User: A loop tryptophan stands out at this site on BioD, the ATP-dependent dethiobiotin synthetase from Myxococcota. I have a 77-residue minibinder for it.

Target: MTRRVACVGTDTGVGKTEVVCRLLRQARARGVSMLPFKPVQSGDDDPGASDAERLCAAAGRSREDAEWIAPLRYAAPLAPGIADDPTPFLRPAVLTDGLAAPLARACAAQRELLARHDPAWLLVELAGGLWVPMPGGSWQPSWITALADDVIVIARAGLGTINHCLLTIDALRALGLEPRGVILCECVAPDPSNEHNAAVIAAARAIPVVGTLHHRRDDDDLLTPLLRALA

Starting binder: MALRRISPERFQEAVERRRAYYRRNVEAARRALGGRDPERLRELEAFYDAVLDIAIANYREREAQGPEALLREALRS

Predicted structure:
Amino acid sequence: MTRRVACVGTDTGVGKTEVVCRLLRQARARGVSMLPFKPVQSGDDDPGASDAERLCAAAGRSREDAEWIAPLRYAAPLAPGIADDPTPFLRPAVLTDGLAAPLARACAAQRELLARHDPAWLLVELAGGLWVPMPGGSWQPSWITALADDVIVIARAGLGTINHCLLTIDALRALGLEPRGVILCECVAPDPSNEHNAAVIAAARAIPVVGTLHHRRDDDDLLTPLLRALA
Amino acid sequence: MALRRISPERFQEAVERRRAYYRRNVEAARRALGGRDPERLRELEAFYDAVLDIAIANYREREAQGPEALLREALRS
Repeated sequence: MTRRVACVGTDTGVGKTEVVCRLLRQARARGVSMLPFKPVQSGDDDPGASDAERLCAAAGRSREDAEWIAPLRYAAPLAPGIADDPTPFLRPAVLTDGLAAPLARACAAQRELLARHDPAWLLVELAGGLWVPMPGGSWQPSWITALADDVIVIARAGLGTINHCLLTIDALRALGLEPRGVILCECVAPDPSNEHNAAVIAAARAIPVVGTLHHRRDDDDLLTPLLRALA
Repeated sequence: MALRRISPERFQEAVERRRAYYRRNVEAARRALGGRDPERLRELEAFYDAVLDIAIANYREREAQGPEALLREALRS
């Protein structure tokens, strides 16, 4: 039975797709059965460089799997729920009659992907940070609840990440979505402020920082420590 | 030895935290509606119930596999 792991960012642009792609390539190289799932993607300006295409390529999957790997795609560079219909977020008293339908479509696509391939692991890459407006009028924690079994946090390695990680971990814990670990990503060249962040986060919240994806380094083993943290 | 990812007690606590969050959201929606549109509140409650039912069903299915099956799954290559 597939283990579904939510990859929750502390923010947009923290390196979620870079980390997930590295994990997929490492899994593929070592014969570990692992697939991506990106339930919602926005800002997809398509000529072949989308997150969905990057994920498929990293997993060694053709474009024929893309409709199940990335089932809900929105062109506008907005939070997915805003790109879909901002009304329920602007006027909570006016709910649409489509609250469940987008999540049901994502669940159906995930079931089809799992039925076709039966992977040991599924990496569910979420949109933006934690509190993201989702299509139909719900918020992303409900999507995590339906689409994943475990949660990890992905964060930038740089300045400010201690604050963002602690806020995200606290929110996840308050929702009963216990994060199993943190992965840091050096989206840009590191500076001295990066040196202690992992240790501070780990100490402050009693959570393992299981790895760092270093800037322009291709030999970081993220997979081994991640699988140990999830065991 | 237990190779389970989360104990039944910890899972029940996690579900209760999610239920508490959902109750607060329903109450906030009730206030915002000012007593209007009780069908909308029922839709929101049913959505949250369905989301939790999915999580509970998945947990129960995994627990029924036993420790050896979970170890085998974690080690698949």

How do they meet?

Expert: On the binder's first helix, Tyr21 rests against that tryptophan, target Trp131, while Arg18 and Tyr22 hydrogen-bond to target Thr145 and Ser142, respectively. The second helix runs from target Leu95 to Met1. All structures and outcomes here are computed by a structural model, so the effects are plausible but have not been measured.

User: What happens if binder Ile54 goes to Glu?

Expert: Ile54, on the second helix, lies against target Ala146. The mutation is predicted to weaken binding greatly. No reliable pose emerges, perhaps because a charge is poorly accommodated at this nonpolar contact in the starting arrangement.

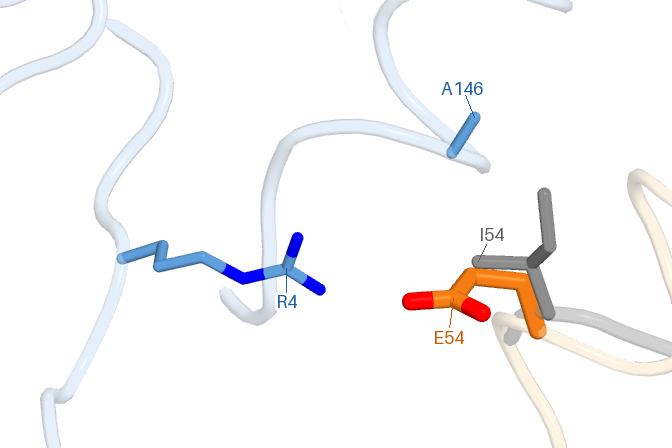
Ile54 to Glu beside target Arg4 and Ala146, with the old side chain gray, the new one orange and target residues blue. The close-ups each come from a single predicted structure, whose polar contacts are dashed; the text counts only contacts that most of the models share.

User: What about Ala29 to Leu with Leu70 to Ser?

Expert: These sit on the first and third helices, neither in steady contact with the target. The pair is expected to help, and this mutant becomes the current lead. Leu29 just grazes target Pro92 and Ser70 makes no lasting contact, which leaves the gain largely unexplained.

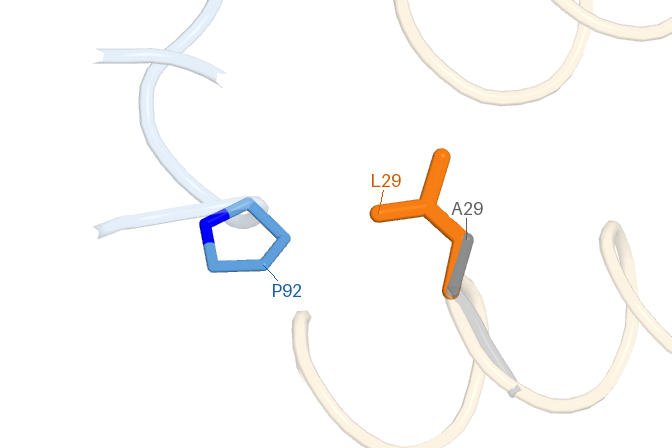
Ala29 to Leu beside target Pro92.

User: On that lead, Arg40 to Leu and Asn58 to Glu?

Expert: Both are on the second helix. Arg40 hydrogen-bonds to the backbone of target Pro92 and leans on Leu95, while Asn58 brushes target Met1, Arg4, Ala146 and Asp149. The modelled interaction gets much weaker, with no dependable pose. Placing an acid near target Asp149 may contribute, but neither mutation is isolated.

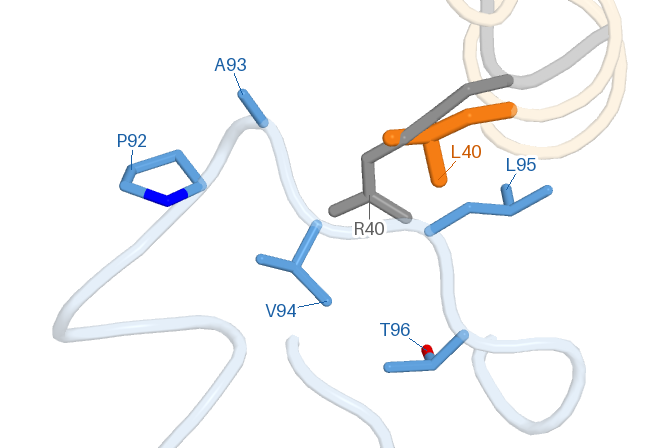
Arg40 to Leu, overlaid on the earlier pose, with target Pro92 through Thr96.

User: And Asp37 to Ser with Arg40 to Lys?

Expert: Asp37, in a loop, skims target Ala93, beside Arg40's contacts with target Pro92 and Leu95. This is expected to hurt badly. Ser37 loses touch, Lys40 keeps only the Leu95 contact, and binder Glu43 ends up near target Asp97. Repulsion between those acids could be part of the cost.

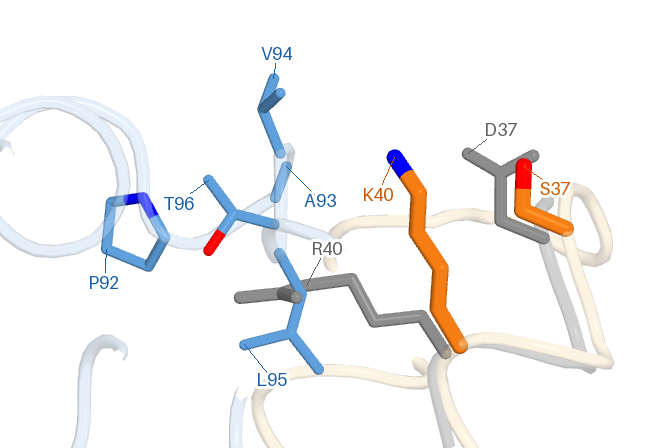
Arg40 to Lys and Asp37 to Ser along target Pro92 through Thr96.

User: How do two aromatics fare, Leu29 to Tyr and Glu43 to Phe?

Expert: Leu29 lightly touches target Pro92, and Glu43, on the second helix, rests on target Leu99. The pair is predicted to weaken binding. Tyr29 covers target Pro92 and Leu95, Phe43 meets target Thr96 and Asp97, and binder Leu44 replaces Arg40 against Leu95. The added packing may not repay the contacts it displaces.

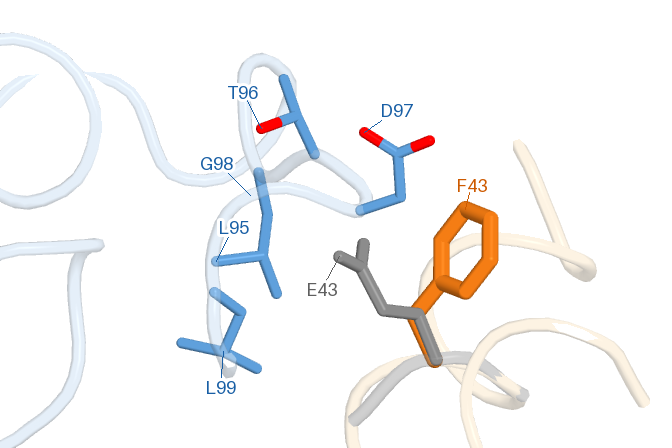
Glu43 to Phe beside target Leu95 through Leu99.

User: What of binder Arg4 to Val with Arg62 to Leu?

Expert: Arg4, in the opening loop, grazes target Arg180 and the target's C-terminus. Arg62, on the second helix, lies against target Met1 and Asp149, near the like-charged Arg3. The modelled interaction gets weaker. Val4's backbone bonds to target Arg180 and Leu62 packs against target Met1, Arg3 and Asp149, but binder Arg18 loses its hold on target Gly176 and Leu177. That rearrangement may outweigh any relief from repulsion.

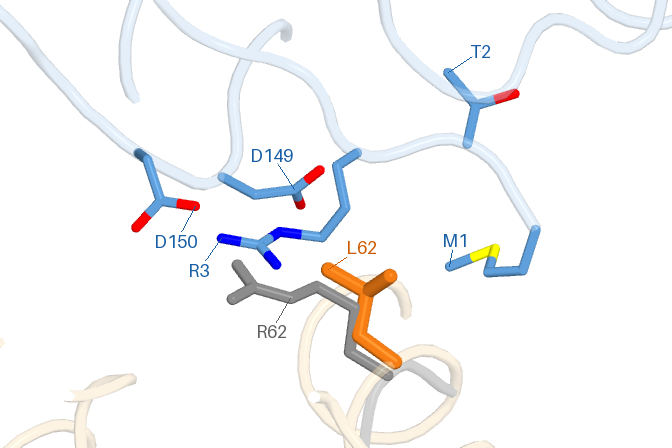
Arg62 to Leu among target Met1, Arg3, Asp149 and Asp150.

User: Suppose Val51 goes to Leu and Ala55 to Thr.

Expert: On the second helix, Val51 nestles against target Ser142 and Thr145, and Ala55 just reaches Thr145. Predicted binding weakens sharply, and the binder cannot be placed with confidence. Two larger side chains may crowd this spot, though their shares are unknown.

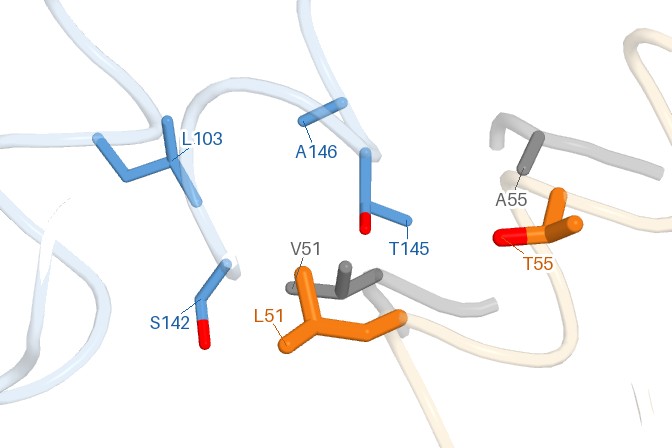
Val51 to Leu and Ala55 to Thr with target Leu103, Ser142, Thr145 and Ala146.

User: Leu52 to Ser with Gln65 to Val?

Expert: Leu52, on the second helix, brushes target Thr145, and the loop residue Gln65 brushes target Met1. These mutations are expected to hurt a great deal. Neither new residue holds a contact, and binder Tyr22 loses its hydrogen bond to target Ser142. Leu52 may help brace the binder's own helices.

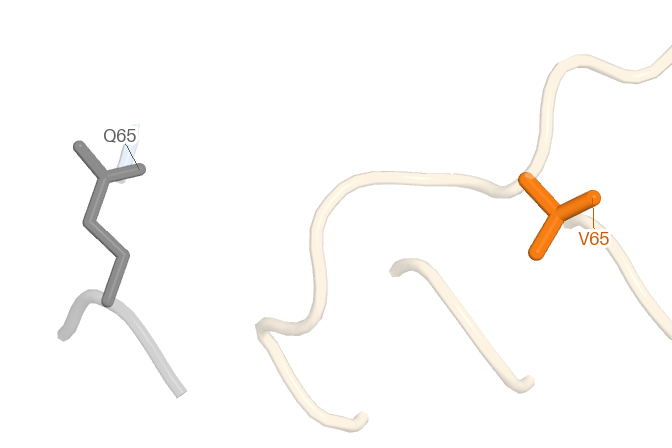
Gln65 to Val, with the old binder overlaid on the new pose and no target residue close enough to draw.

User: What if Arg40 to Leu comes with Leu75 to Met?

Expert: Arg40 engages target Pro92 and Leu95, whereas Leu75, on the third helix, has no steady partner. The modelled interaction becomes far weaker, without a trustworthy pose. Two mutants now cast suspicion on Leu40, although neither tests it alone.

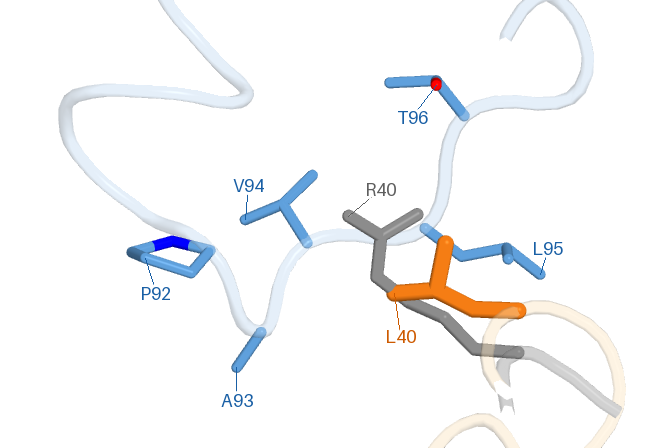
Arg40 to Leu, superimposed on the earlier pose, near target Pro92 through Thr96.

User: And Tyr48 to Phe with Ala74 to Val?

Expert: Tyr48, on the second helix, grazes target Ser142, and Ala74, on the third, has no stable contact. The pair is predicted to weaken binding severely. Phe48 still grazes Ser142 and Val74 gains nothing, so the contacts do not explain it.

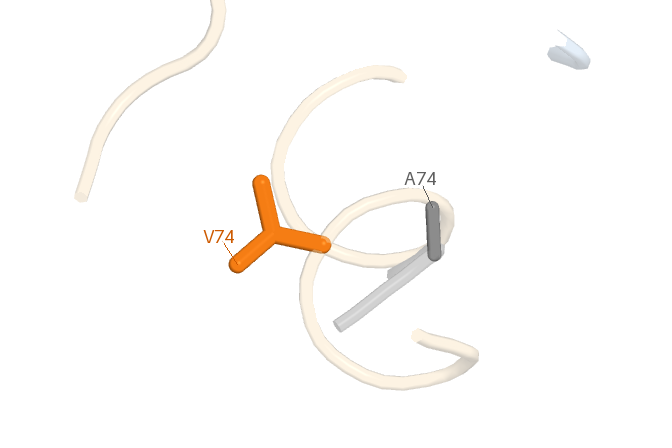
Ala74 to Val, with the old binder overlaid on the new pose and no target residue within drawing range.

User: How about Tyr21 to Phe and Glu43 to Arg?

Expert: Tyr21 sits against target Trp131 and Leu175, and Glu43 against target Leu99. The mutations are expected to hurt greatly, and no convincing pose remains. The missing hydroxyl, the reversed charge or both could be responsible.

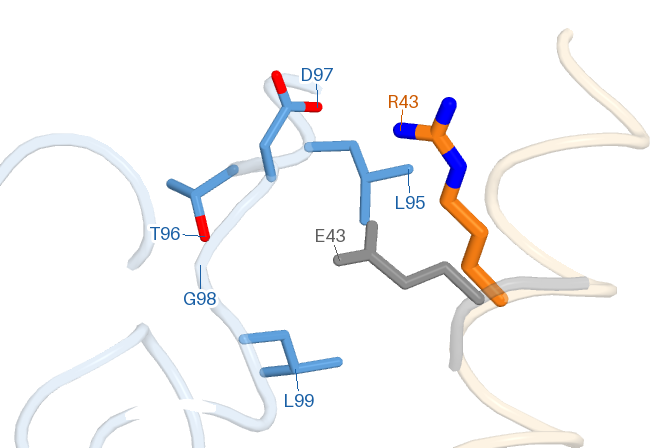
Glu43 to Arg near target Leu95 through Leu99.

User: Glu43 to Ala with Ser77 to Met?

Expert: Glu43 rests on target Leu99, while Ser77, at the binder's tail, has no regular contact. Here the modelled interaction gets weaker. Ala43 scarcely reaches Leu99, Met77 skims target Val32, and binder Arg18 leaves target Leu177. Lost packing may be the cost, despite a new bond from binder Arg40 to the backbone of target Ala93.

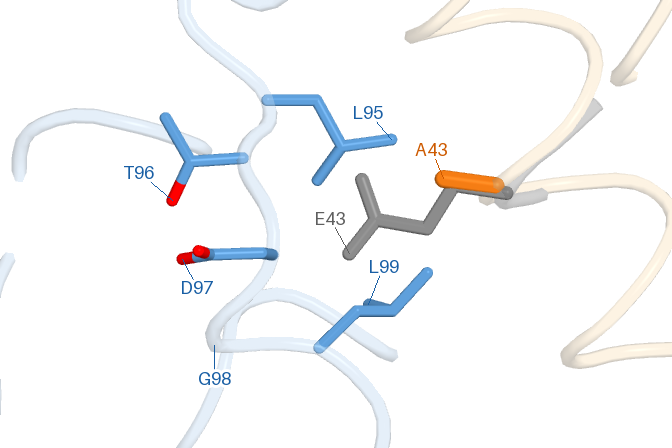
Glu43 to Ala alongside target Leu95 through Leu99.

User: What do Arg17 to Leu and Ala55 to Asn do?

Expert: Arg17, on the first helix, bonds to the backbone of target Arg173 and lies on Gly176. Ala55 hardly reaches target Thr145. The pair is predicted to strengthen binding, and both mutations join the current lead. Leu17 settles on target Ala174 and Leu175, while Asn55 hydrogen-bonds to both the backbone and side chain of Thr145. An amide plausibly suits that polar spot and leucine the nonpolar one, but the credit cannot be divided.

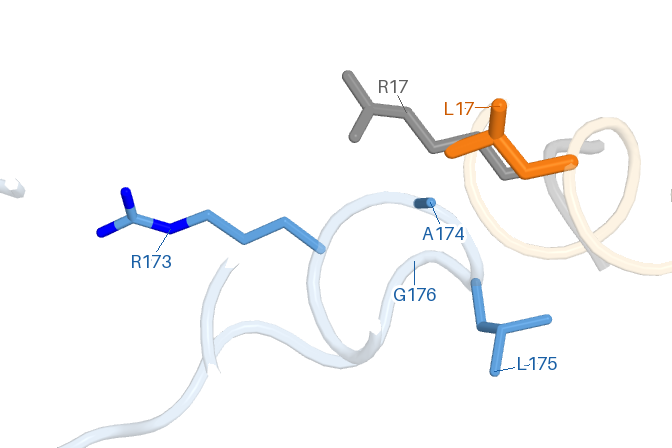
Arg17 to Leu beside target Arg173 through Gly176.

User: And Glu43 to Arg by itself?

Expert: In the current lead, Glu43 both touches target Leu99 and hydrogen-bonds to its backbone. The modelled interaction gets far weaker, leaving no reliable pose. This time arginine alone accounts for it, perhaps because a long, positive side chain cannot reproduce glutamate's fit against this loop.

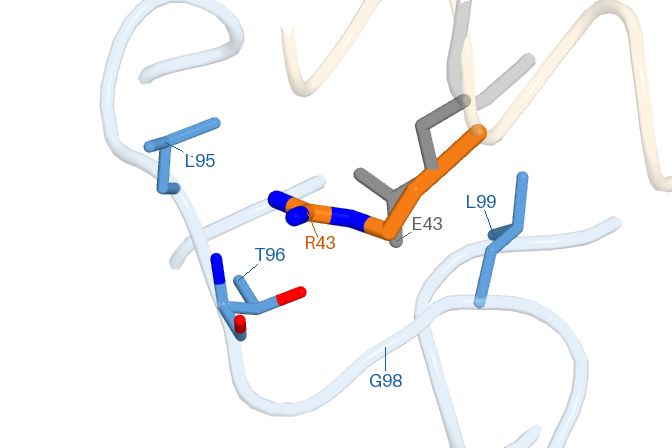
Glu43 to Arg, overlaid on the earlier pose, with target Leu95, Thr96, Gly98 and Leu99.

User: What about Ala14 to Leu together with Ile54 to Glu?

Expert: Ala14, on the first helix, touches target Gly176, and Ile54 touches target Ala146. This combination is expected to help and becomes the current lead. The pose shifts: Leu14 spans target Gly176 and Glu178, Glu54 forms a salt bridge with target Arg4, and binder Arg10 forms another with target Glu178. Binder Leu17 moves onto target Gly176. Glu54 was strongly disfavored in the starting design, so its effect seems to depend on its neighbors and the pose.

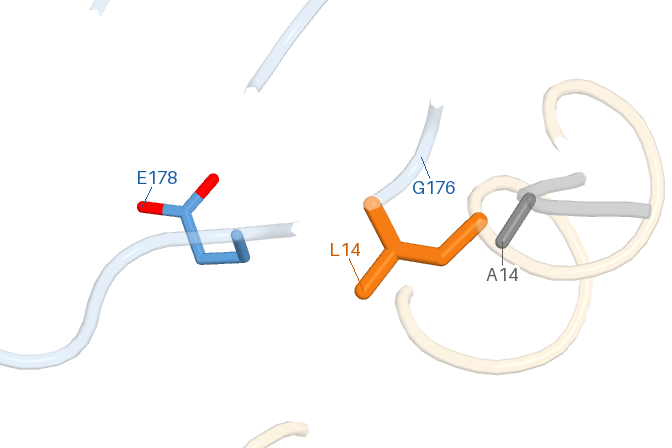
Ala14 to Leu with target Gly176 and Glu178.

User: Then Glu54 to Tyr?

Expert: Glu54 holds that salt bridge to target Arg4. Replacing it is predicted to weaken binding. Tyr54 packs against the same arginine but cannot pair with its charge, and binder Tyr22 stops packing against target Ser142. Either loss could matter.

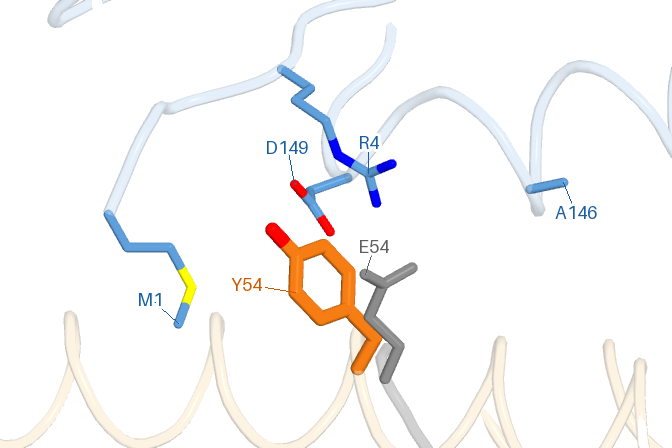
Glu54 to Tyr among target Met1, Arg4, Ala146 and Asp149.

User: And Arg40 to Glu?

Expert: By now Arg40 only brushes target Leu95 and Asp97. The modelled interaction gets stronger, making this mutant the current lead. Glu40 lies against Leu95 despite the like charge of Asp97. Binder Tyr22 and Asn25 gain hydrogen bonds to target Ser142, and binder Arg18 regains target Leu177, while Tyr22's bond to target Thr145 and Glu54's salt bridge disappear. The benefit may come from this wider resettling.

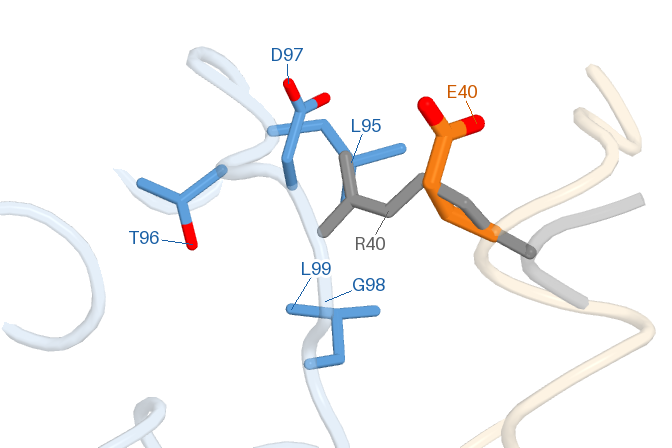
Arg40 to Glu beside target Leu95 through Leu99.

User: Leu17 to Phe with Tyr21 to Ile?

Expert: Leu17 rests on target Gly176, and Tyr21 fits among target Trp131, Pro141, Ser142 and Leu175. The pair is expected to hurt badly, and no credible pose emerges. Isoleucine probably cannot fill the ring's space, though the bulkier Phe17 may also interfere.

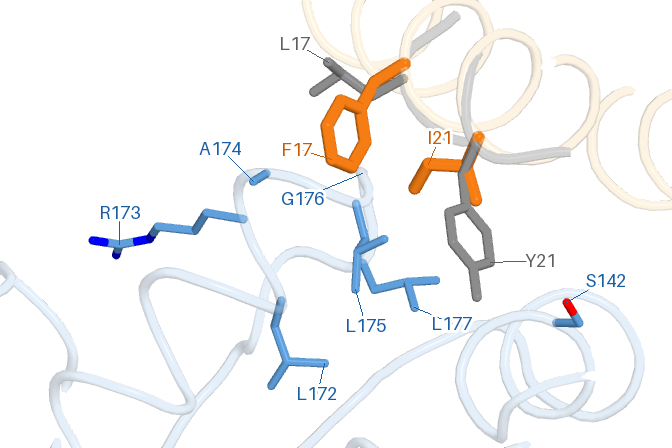
Tyr21 to Ile and Leu17 to Phe, overlaid on the earlier pose, with target Ser142 and Leu172 through Leu177.

User: Which design comes out best overall?

Expert: The current lead, carrying Leu14, Leu17, Leu29, Glu40, Glu54, Asn55 and Ser70. Its predicted binding is far stronger than the starting design's, and its interface is modelled with confidence.

Final binder: MALRRISPERFQELVELRRAYYRRNVEALRRALGGRDPEELRELEAFYDAVLDENIANYREREAQGPEASLREALRS

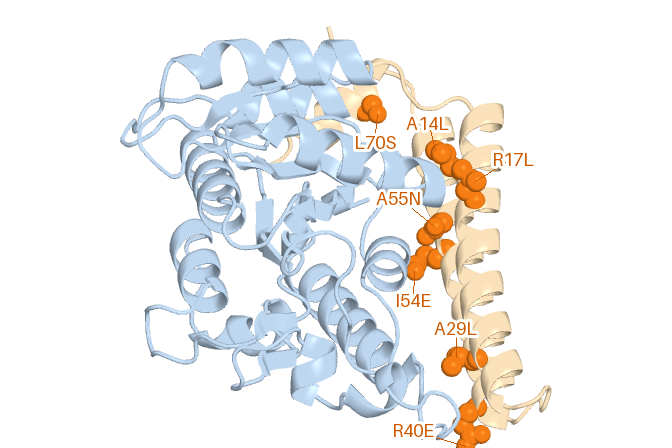
The final complex, with the target pale blue, the binder pale orange and side chains that differ from the start as orange spheres.

User: So what does this target want from a binder?

Expert: On the first helix, the predictions favor leucines at 14 and 17 over target Gly176, Arg10 paired with target Glu178, and the Tyr21 ring against target Trp131. Binder Arg18, Tyr22, Asn25 and Asn55 supply hydrogen bonds to target Gly176, Ser142 and Thr145, mostly to the backbone.

On the second helix, they favor nonpolar Leu44, Phe47 and Val51 against the target surface around Leu99, Leu103 and Ala146, with glutamate at 40 and 43. Glutamate at 54 is accepted only in the later setting. Binder Arg62 and Arg76 add salt bridges to target Asp150 and Asp118, although many of these contacts are never tested singly.

The clearest things to avoid are arginine at 43 and, less severely, tyrosine in place of Glu54. Paired mutations also argue against leucine or lysine at 40, replacing Tyr21, and enlarging Val51. Charge alone is a poor guide here, since the same side chain can fare differently once the modelled pose shifts.